The target is an RNA methyltransferase from the Terrabacteria group.

Target sequence: MSYDEQLAARVRELVSGEPDLSEQRMFGGLAFLVAGNMAVAAIGQGGLMVRVDPEQLDAILAAGARAMEMRGREMRGWVVLDGNALRGQHELASWVELGIARARSLPGKP

Starting binder sequence: MEERIKEIIEERADAIYEKFVEKLEERGEAEGMDEEDLEGWFIYFVRNLFDPETFELILEILEELEEQ

Predicted structure:
């Protein structure tokens, strides 16, 4: 299994009441979508990737998230949290809510 | 092995990303996706190379890039 099933279960519990929530399995992981827009995903090694508003990226990085950048290709709509930042359910909930709010702000995809 | 593939992805990220998008389109999995969506799925893809199907797909992409 390439994603952390325990982390995924914790995320699922947090998002259980969200309207239009769906789960997508692709590439061995588990992504959580709101109205067809990826909000968060459980990735390998206990990590969580979170969709963010690019205009808020600097503040989010200051809060401890890591930017996604590959050879000068900055992907300002996404950040990653390591498992250490996610040990508490309160911390996990804060990051999950951030991704959910961003995805909810986007036009839905039928 | 995974570390070497990650180094290659960082060196050739744009070419690999373009092929990744082509693979999603061929599979019918890119419908309705904008650039931000595709970038998110690419990050997700490269972060799950431990998965056998994901690993096979990256190897397929790399092989096709060598044929060009």
């Amino acid at each position: 299994m390439s994603y952390d099933e325990q982390l995924a279960a914790r995320v699922r519990e947090l998002v259980s009441g969200e309207p239009d929530l769906s789960e997508q399995r692709m590439f061995g992981g588990l992504a959580f979508l709101v109205a067809g827009n990826m909000a968060v995903a459980a990735i390998g090694q206990g990590g969580l990737m979170v969709r963010v508003d690019p205009e808020q990226l600097d503040a989010i990085l200051a809060a401890g998230a890591r930017a996604m950048e590959m050879r000068g290709r900055e992907m300002r709509g996404w950040v990653v949290l390591d498992g250490n930042a996610l040990r508490g359910q309160h911390e996990l909930a804060s990051w999950v809510e951030l991704g959910i709010a961003r995805a909810r702000s986007l036009p839905g995809k039928p | 092995m995974e570390e070497r593939i990650k180094e290659i992805i960082e060196e050739r990220a744009d070419a690999i990303y373009e092929k990744f998008v082509e693979k999603l389109e061929e599979r019918g999995e890119a419908e309705g996706m904008d650039e931000e969506d595709l970038e998110g799925w690419f990050i997700y893809f490269v972060r799950n190379l431990f998965d056998p199907e994901t690993f096979e797909l990256i190897l397929e992409i790399l092989e096709e890039l060598e044929e060009q």

All structures here are predicted, and every effect on binding is computed from them rather than measured.

## Round 1: G40Y and W41L

Problem: The starting binder is our reference, the design to beat. On its helix 2, G40 grazes target M38, M49 and W78, while W41 rests against target Q24, M26, A31 and M38. Any predicted binding penalty from G40Y with W41L?

Solution: Yes, a large one. No reliable pose emerges, so there are no new contacts to read. Tyrosine may crowd the interface, or leucine may cover too little of tryptophan's patch.

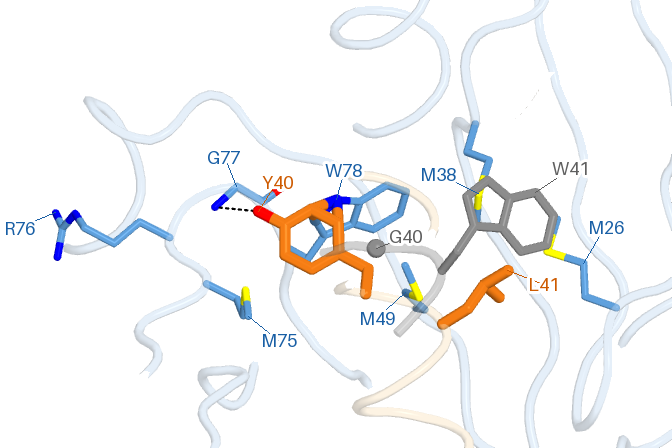
G40Y and W41L near target M26, M38, M49 and W78, with old side chains gray, new ones orange and target residues blue. Each close-up shows one of several predicted models, with close polar atoms joined by dashes; some don't hold up in repeat predictions, and the text doesn't count them.

## Round 2: I9V, D37T and D51G

Problem: Binder I9 (helix 1) skims target M70, D37 (helix 2) forms salt bridges with target R51 and K109, and D51 (a loop) touches target F27 and G28. Are I9V, D37T and D51G together neutral for predicted binding?

Solution: Yes, roughly neutral, and the reference stays. V9 remains peripheral and G51 has no stable contact. T37 hydrogen-bonds to target R51 and the M38 backbone, while binder D34 gains a salt bridge to R51, perhaps offsetting the lost charge.

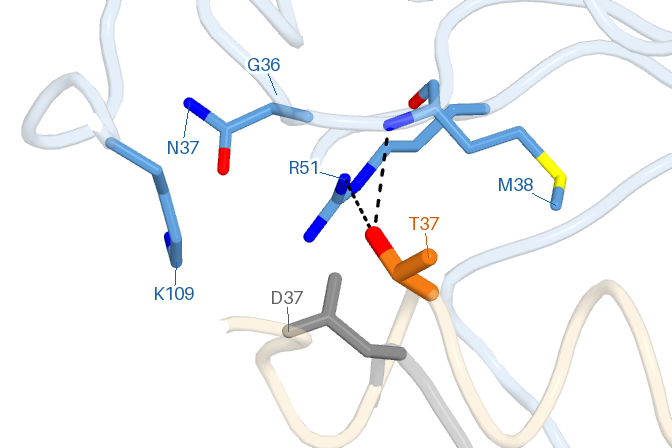
D37T with target M38, R51 and K109.

## Round 3: E29L, R47I and T54S

Problem: Binder E29 (a loop) brushes target M26. R47 (helix 2) lies against target I43 and V80, near the similarly charged R66, and T54 (helix 3) hydrogen-bonds to target F27's backbone. Which tag fits the prediction for E29L, R47I and T54S: better, worse or tie?

Solution: Tie, so none is kept. L29 meets target M26, I47 meets target I43 and M68, and S54 preserves the hydrogen bond. Binder F50 loses target Q45, so gains and losses may cancel.

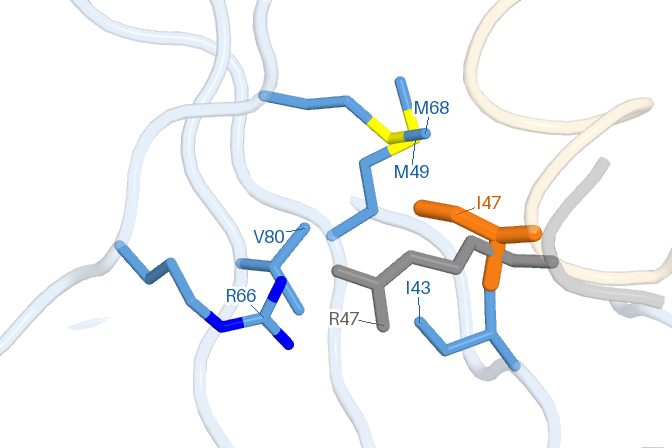
R47I with target I43, R66, M68 and V80.

## Round 4: E36F

Problem: Binder E36, on helix 2, forms salt bridges with target R51 and R102, and its backbone hydrogen-bonds to target W78. After E36F, is the binder predicted to bind more or less avidly?

Solution: Less avidly, it seems, so E36 stays. F36 keeps the backbone bond and reaches target P54 and G77, but these contacts probably cannot repay the loss of an acid beside two arginines.

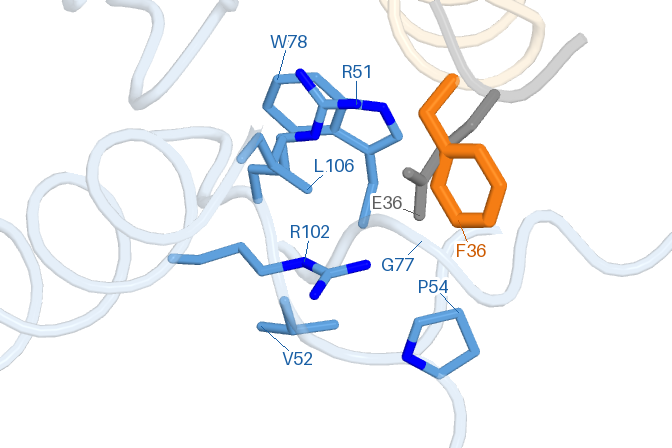
E36F with target R51, P54, G77, W78 and R102.

## Round 5: E10M and E11D

Problem: Binder E10 and E11, on helix 1, only just reach target R71. Would E10M with E11D disrupt modelled binding?

Solution: No, predicted binding looks undisturbed, and the reference stands. M10 grazes target E69 and D11 has no lasting contact, suggesting that both contribute little in this pose.

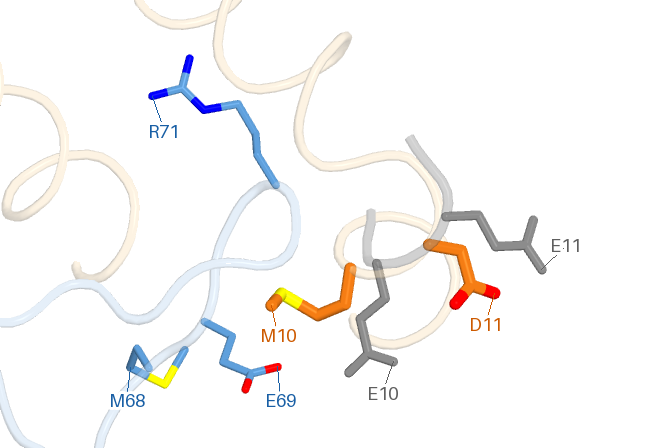
E10M and E11D with target M68, E69 and R71.

## Round 6: W41F and R47M

Problem: On binder helix 2, W41 covers target Q24, M26, A31 and M38, and R47 touches target I43 and V80. Any computed binding penalty from W41F with R47M?

Solution: Yes, a penalty, and both are dropped. F41 keeps the patch except for target Q24, while M47 trades target I43 for M68. The smaller ring may fill the site less well, though either edit could be responsible.

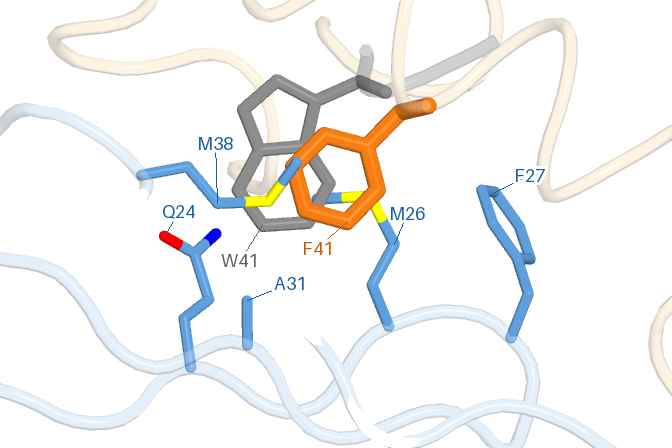
W41F with target Q24, M26, A31 and M38.

## Round 7: D37Y

Problem: Binder D37 pairs its negative charge with target R51 and K109. Is D37Y a neutral change as far as predicted binding goes?

Solution: No, it is highly detrimental and is discarded. With no trustworthy pose, contacts cannot explain why. Uncharged threonine is tolerated in round 2, so tyrosine's bulk is a likelier cause than lost charge alone.

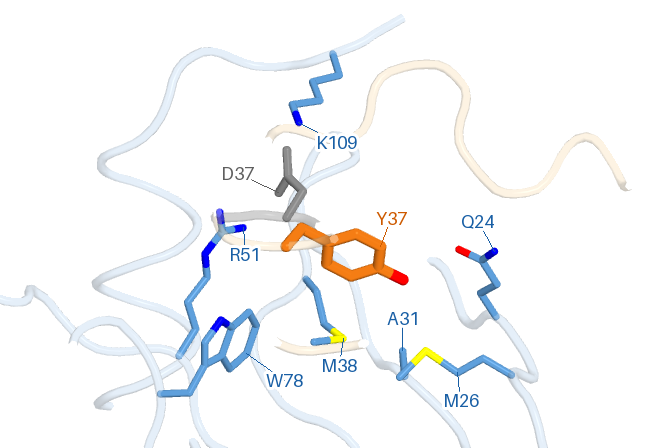
D37Y with target M38, R51, W78 and K109.

## Round 8: G40V and E53Q

Problem: Binder G40 scarcely reaches target M38, M49 and W78, and E53, on helix 3, has no steady partner. Is predicted binding with G40V and E53Q tagged better, worse or tie?

Solution: Better, and this becomes the reference. The pose shifts: V40 nestles against target M68, M75 and W78, Q53 meets target M1, and binder E10 forms a salt bridge with target R71. Valine plausibly fills hydrophobic space that glycine leaves empty, although its effect is not isolated.

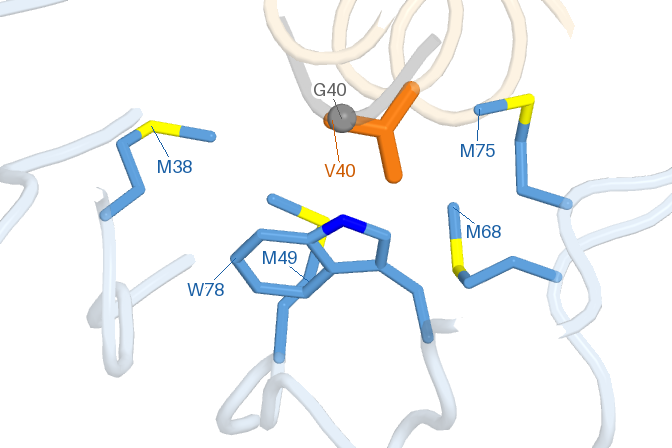
G40V with target M38, M49, M68, M75 and W78.

## Round 9: R47F and Q53E

Problem: Binder R47 now hydrogen-bonds to target A67's backbone, still near R66, and Q53 rests on target M1. After R47F and Q53E, should we expect more or less avid binding?

Solution: Less avid, by the prediction, so the reference holds. F47 touches target M68 but cannot make arginine's hydrogen bond, and E53 only skims target M1 and F27. Binder E10 also loses its salt bridge. Any of these losses could matter.

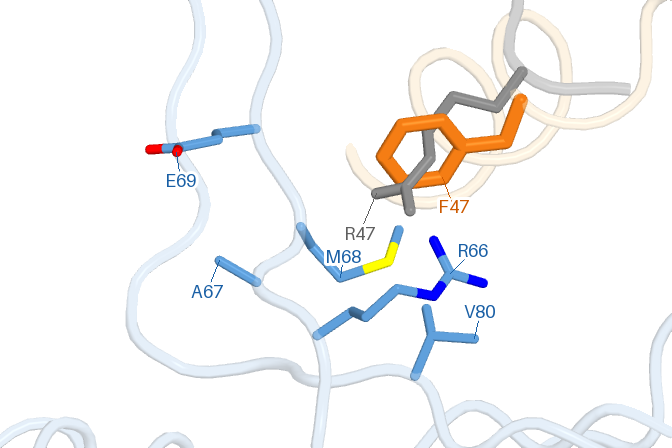
R47F with target R66, A67 and M68.

## Round 10: Y44I, D51E and T54S

Problem: Binder Y44, on helix 2, contacts target G28, I43 and M49 and hydrogen-bonds to the target backbone at G28 and G44. Binder D51 now lacks a steady partner, and T54 touches target F27. Would Y44I, D51E and T54S disrupt predicted binding?

Solution: No, they enhance it, and all enter the reference. In a shifted pose, I44 sits against target F27, I43 and M49, while S54 grazes target F27. E51 hydrogen-bonds to the backbone of target M1 and S2, perhaps thanks to its extra length. Binder A13 and D14 take over target R71 from E10, and binder Y17 meets target M70. No single edit can claim the gain.

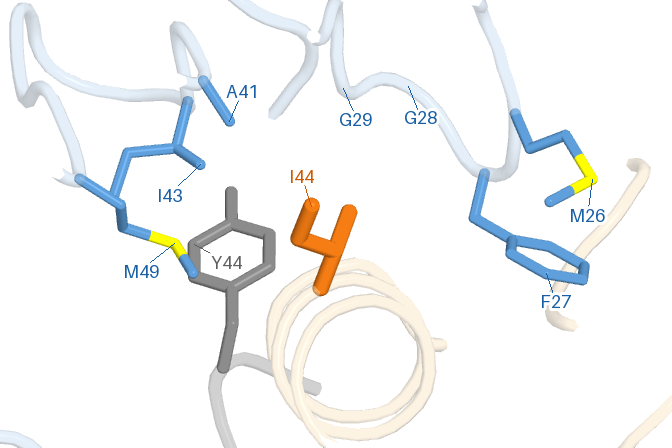
Y44I with target F27, G28, I43 and M49.

## Round 11: E35R

Problem: Binder E35, on helix 2, makes glancing contact with target R71. Any predicted binding penalty from E35R?

Solution: None, and no bonus either, so E35 stays. R35 has no stable target contact, which probably explains why reversing the charge matters so little.

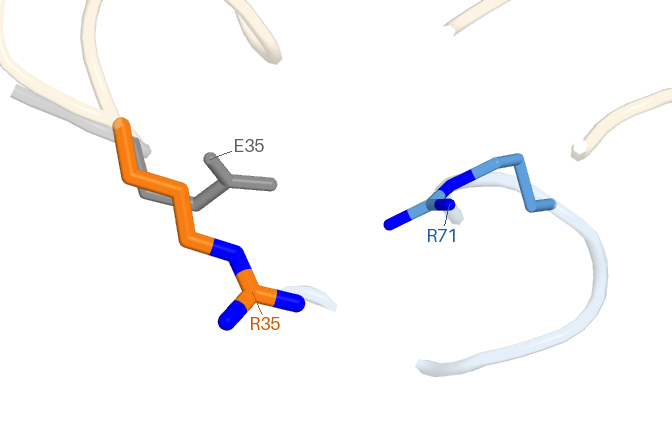
E35R with target R71.

## Round 12: D37E

Problem: Binder D37 now touches target M38 and forms a salt bridge with target K109. Is D37E neutral for computed binding?

Solution: No, it is beneficial and joins the reference. E37 bridges to both target R51 and K109 and hydrogen-bonds to the M38 backbone, while binder D34 also pairs with R51. One extra methylene seems to give the acid useful reach without tyrosine's bulk.

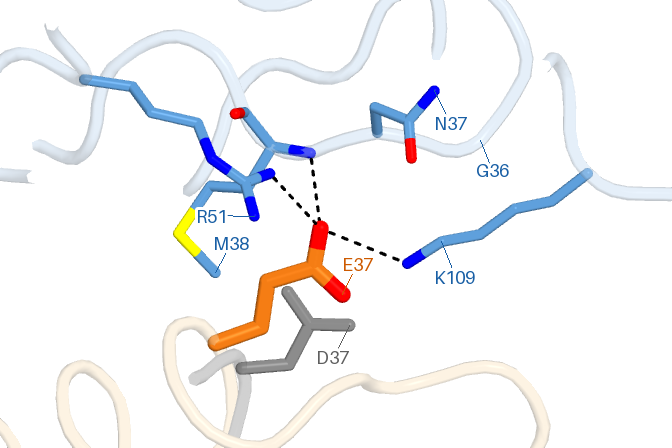
D37E with target M38, R51 and K109.

## Round 13: V40G and R47K

Problem: Binder V40 now sits against target M38, M49 and W78. R47 touches target I43 and hydrogen-bonds to target G44's backbone. How would you tag the prediction for V40G with R47K: better, worse or tie?

Solution: Worse, by a wide margin, and neither is kept. G40 hardly reaches target M49 and W78. K47 contacts target I43 and M68, but loses the hydrogen bond and lies near positive R66. An emptied hydrophobic site is a plausible cause, though lysine may contribute.

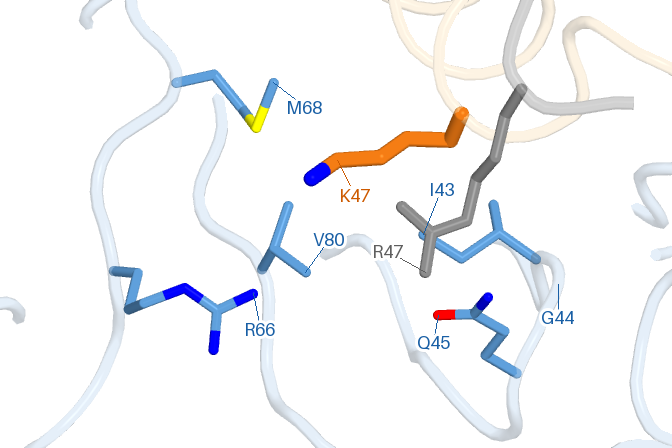
R47K with target I43, G44, R66 and M68.

## Round 14: R47F and E51D

Problem: Binder R47 bonds to target G44's backbone, while E51 bonds to target S2's backbone and touches target G28. After R47F and E51D, does the modelled binder bind more or less avidly?

Solution: Less avidly, it seems, and the reference is unchanged. F47 lies against target I43 and G44, and D51 against target F27. Both hydrogen bonds disappear, and packing alone apparently does not replace them.

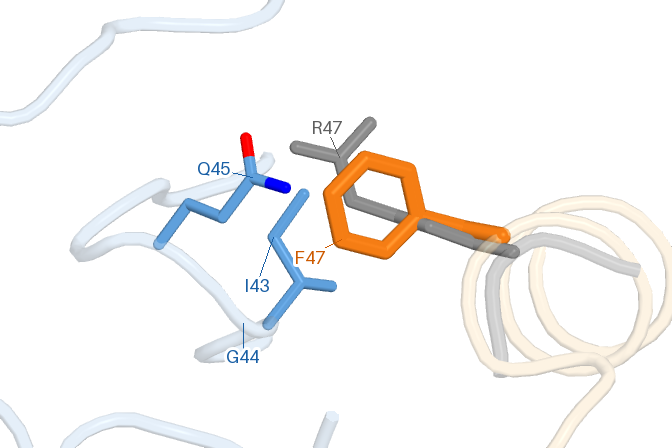
R47F with target I43, G44 and Q45.

## Round 15: A13E, V40G and L57F

Problem: Binder A13 (helix 1) touches target R71, V40 contacts target M38, M49 and W78, and L57 (helix 3) leans on target F27. Would A13E, V40G and L57F disrupt predicted binding?

Solution: Yes, severely, so all are dropped. E13 contacts target M70 and R71, bonding to the latter's backbone, and F57 retains target F27. As in round 13, G40 loses valine's packing, and binder D14 and Y17 lose their links to target R71 and M70, respectively. That repetition casts suspicion on V40G without isolating it.

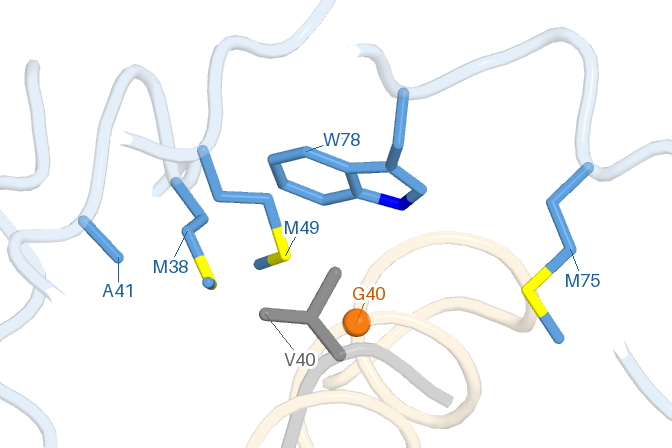
V40G with target M38, M49 and W78.

## Round 16: L57F

Problem: Binder L57 lies against target F27. Any predicted binding penalty from L57F alone?

Solution: None, and no bonus either, so L57 stays. F57 meets the same ring, suggesting that either hydrophobic side chain serves. Round 15's loss therefore more likely comes from V40G or A13E.

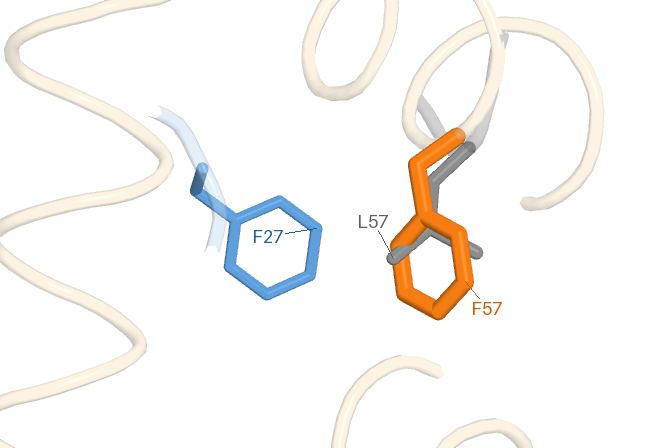
L57F with target F27.

## What the target favors

The best design comes from round 12. It carries D37E, G40V, Y44I, D51E, E53Q and T54S, has a confidently modelled interface, and is predicted to bind far better than the start.

Final binder sequence: MEERIKEIIEERADAIYEKFVEKLEERGEAEGMDEEELEVWFIIFVRNLFEPQSFELILEILEELEEQ

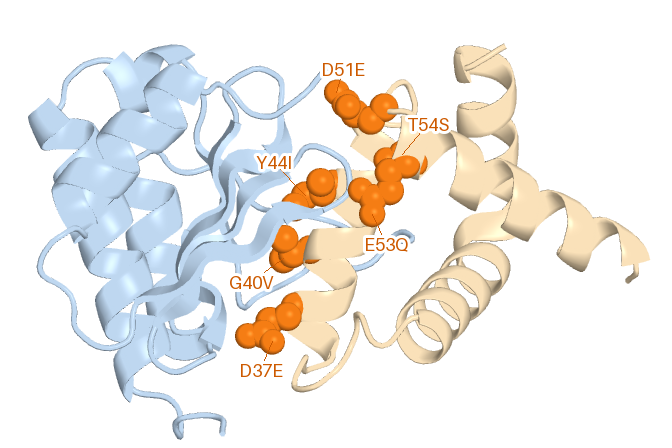
The final complex, with the target pale blue, the binder pale orange and side chains that differ from the start as orange spheres.

The predictions favor a hydrophobic face on binder helix 2: compact valine at 40 against target M38, M49 and W78, broad tryptophan at 41 across target Q24, M26, A31 and M38, and isoleucine at 44 beside target F27 and I43. These preferences come from combined edits and remain inferences. Single edits give firmer support to glutamates at binder 36 and 37, which face the target's positive patch around R51 and K109.

Around this core, the favored design uses long polar side chains, binder R47 and E51, to reach the target backbone. Binder A13, D14 and Y17 engage the target loop bearing M70, R71 and R73, while binder F20, L24, F45, Q53 and L57 surround target F27.

The predictions argue against aromatics at binder 36 and 37. With less certainty, they also disfavor glycine or tyrosine at 40, smaller residues at 41 and phenylalanine at 47. The edits tried at binder 10, 11, 35 and 57 offer little to gain or lose.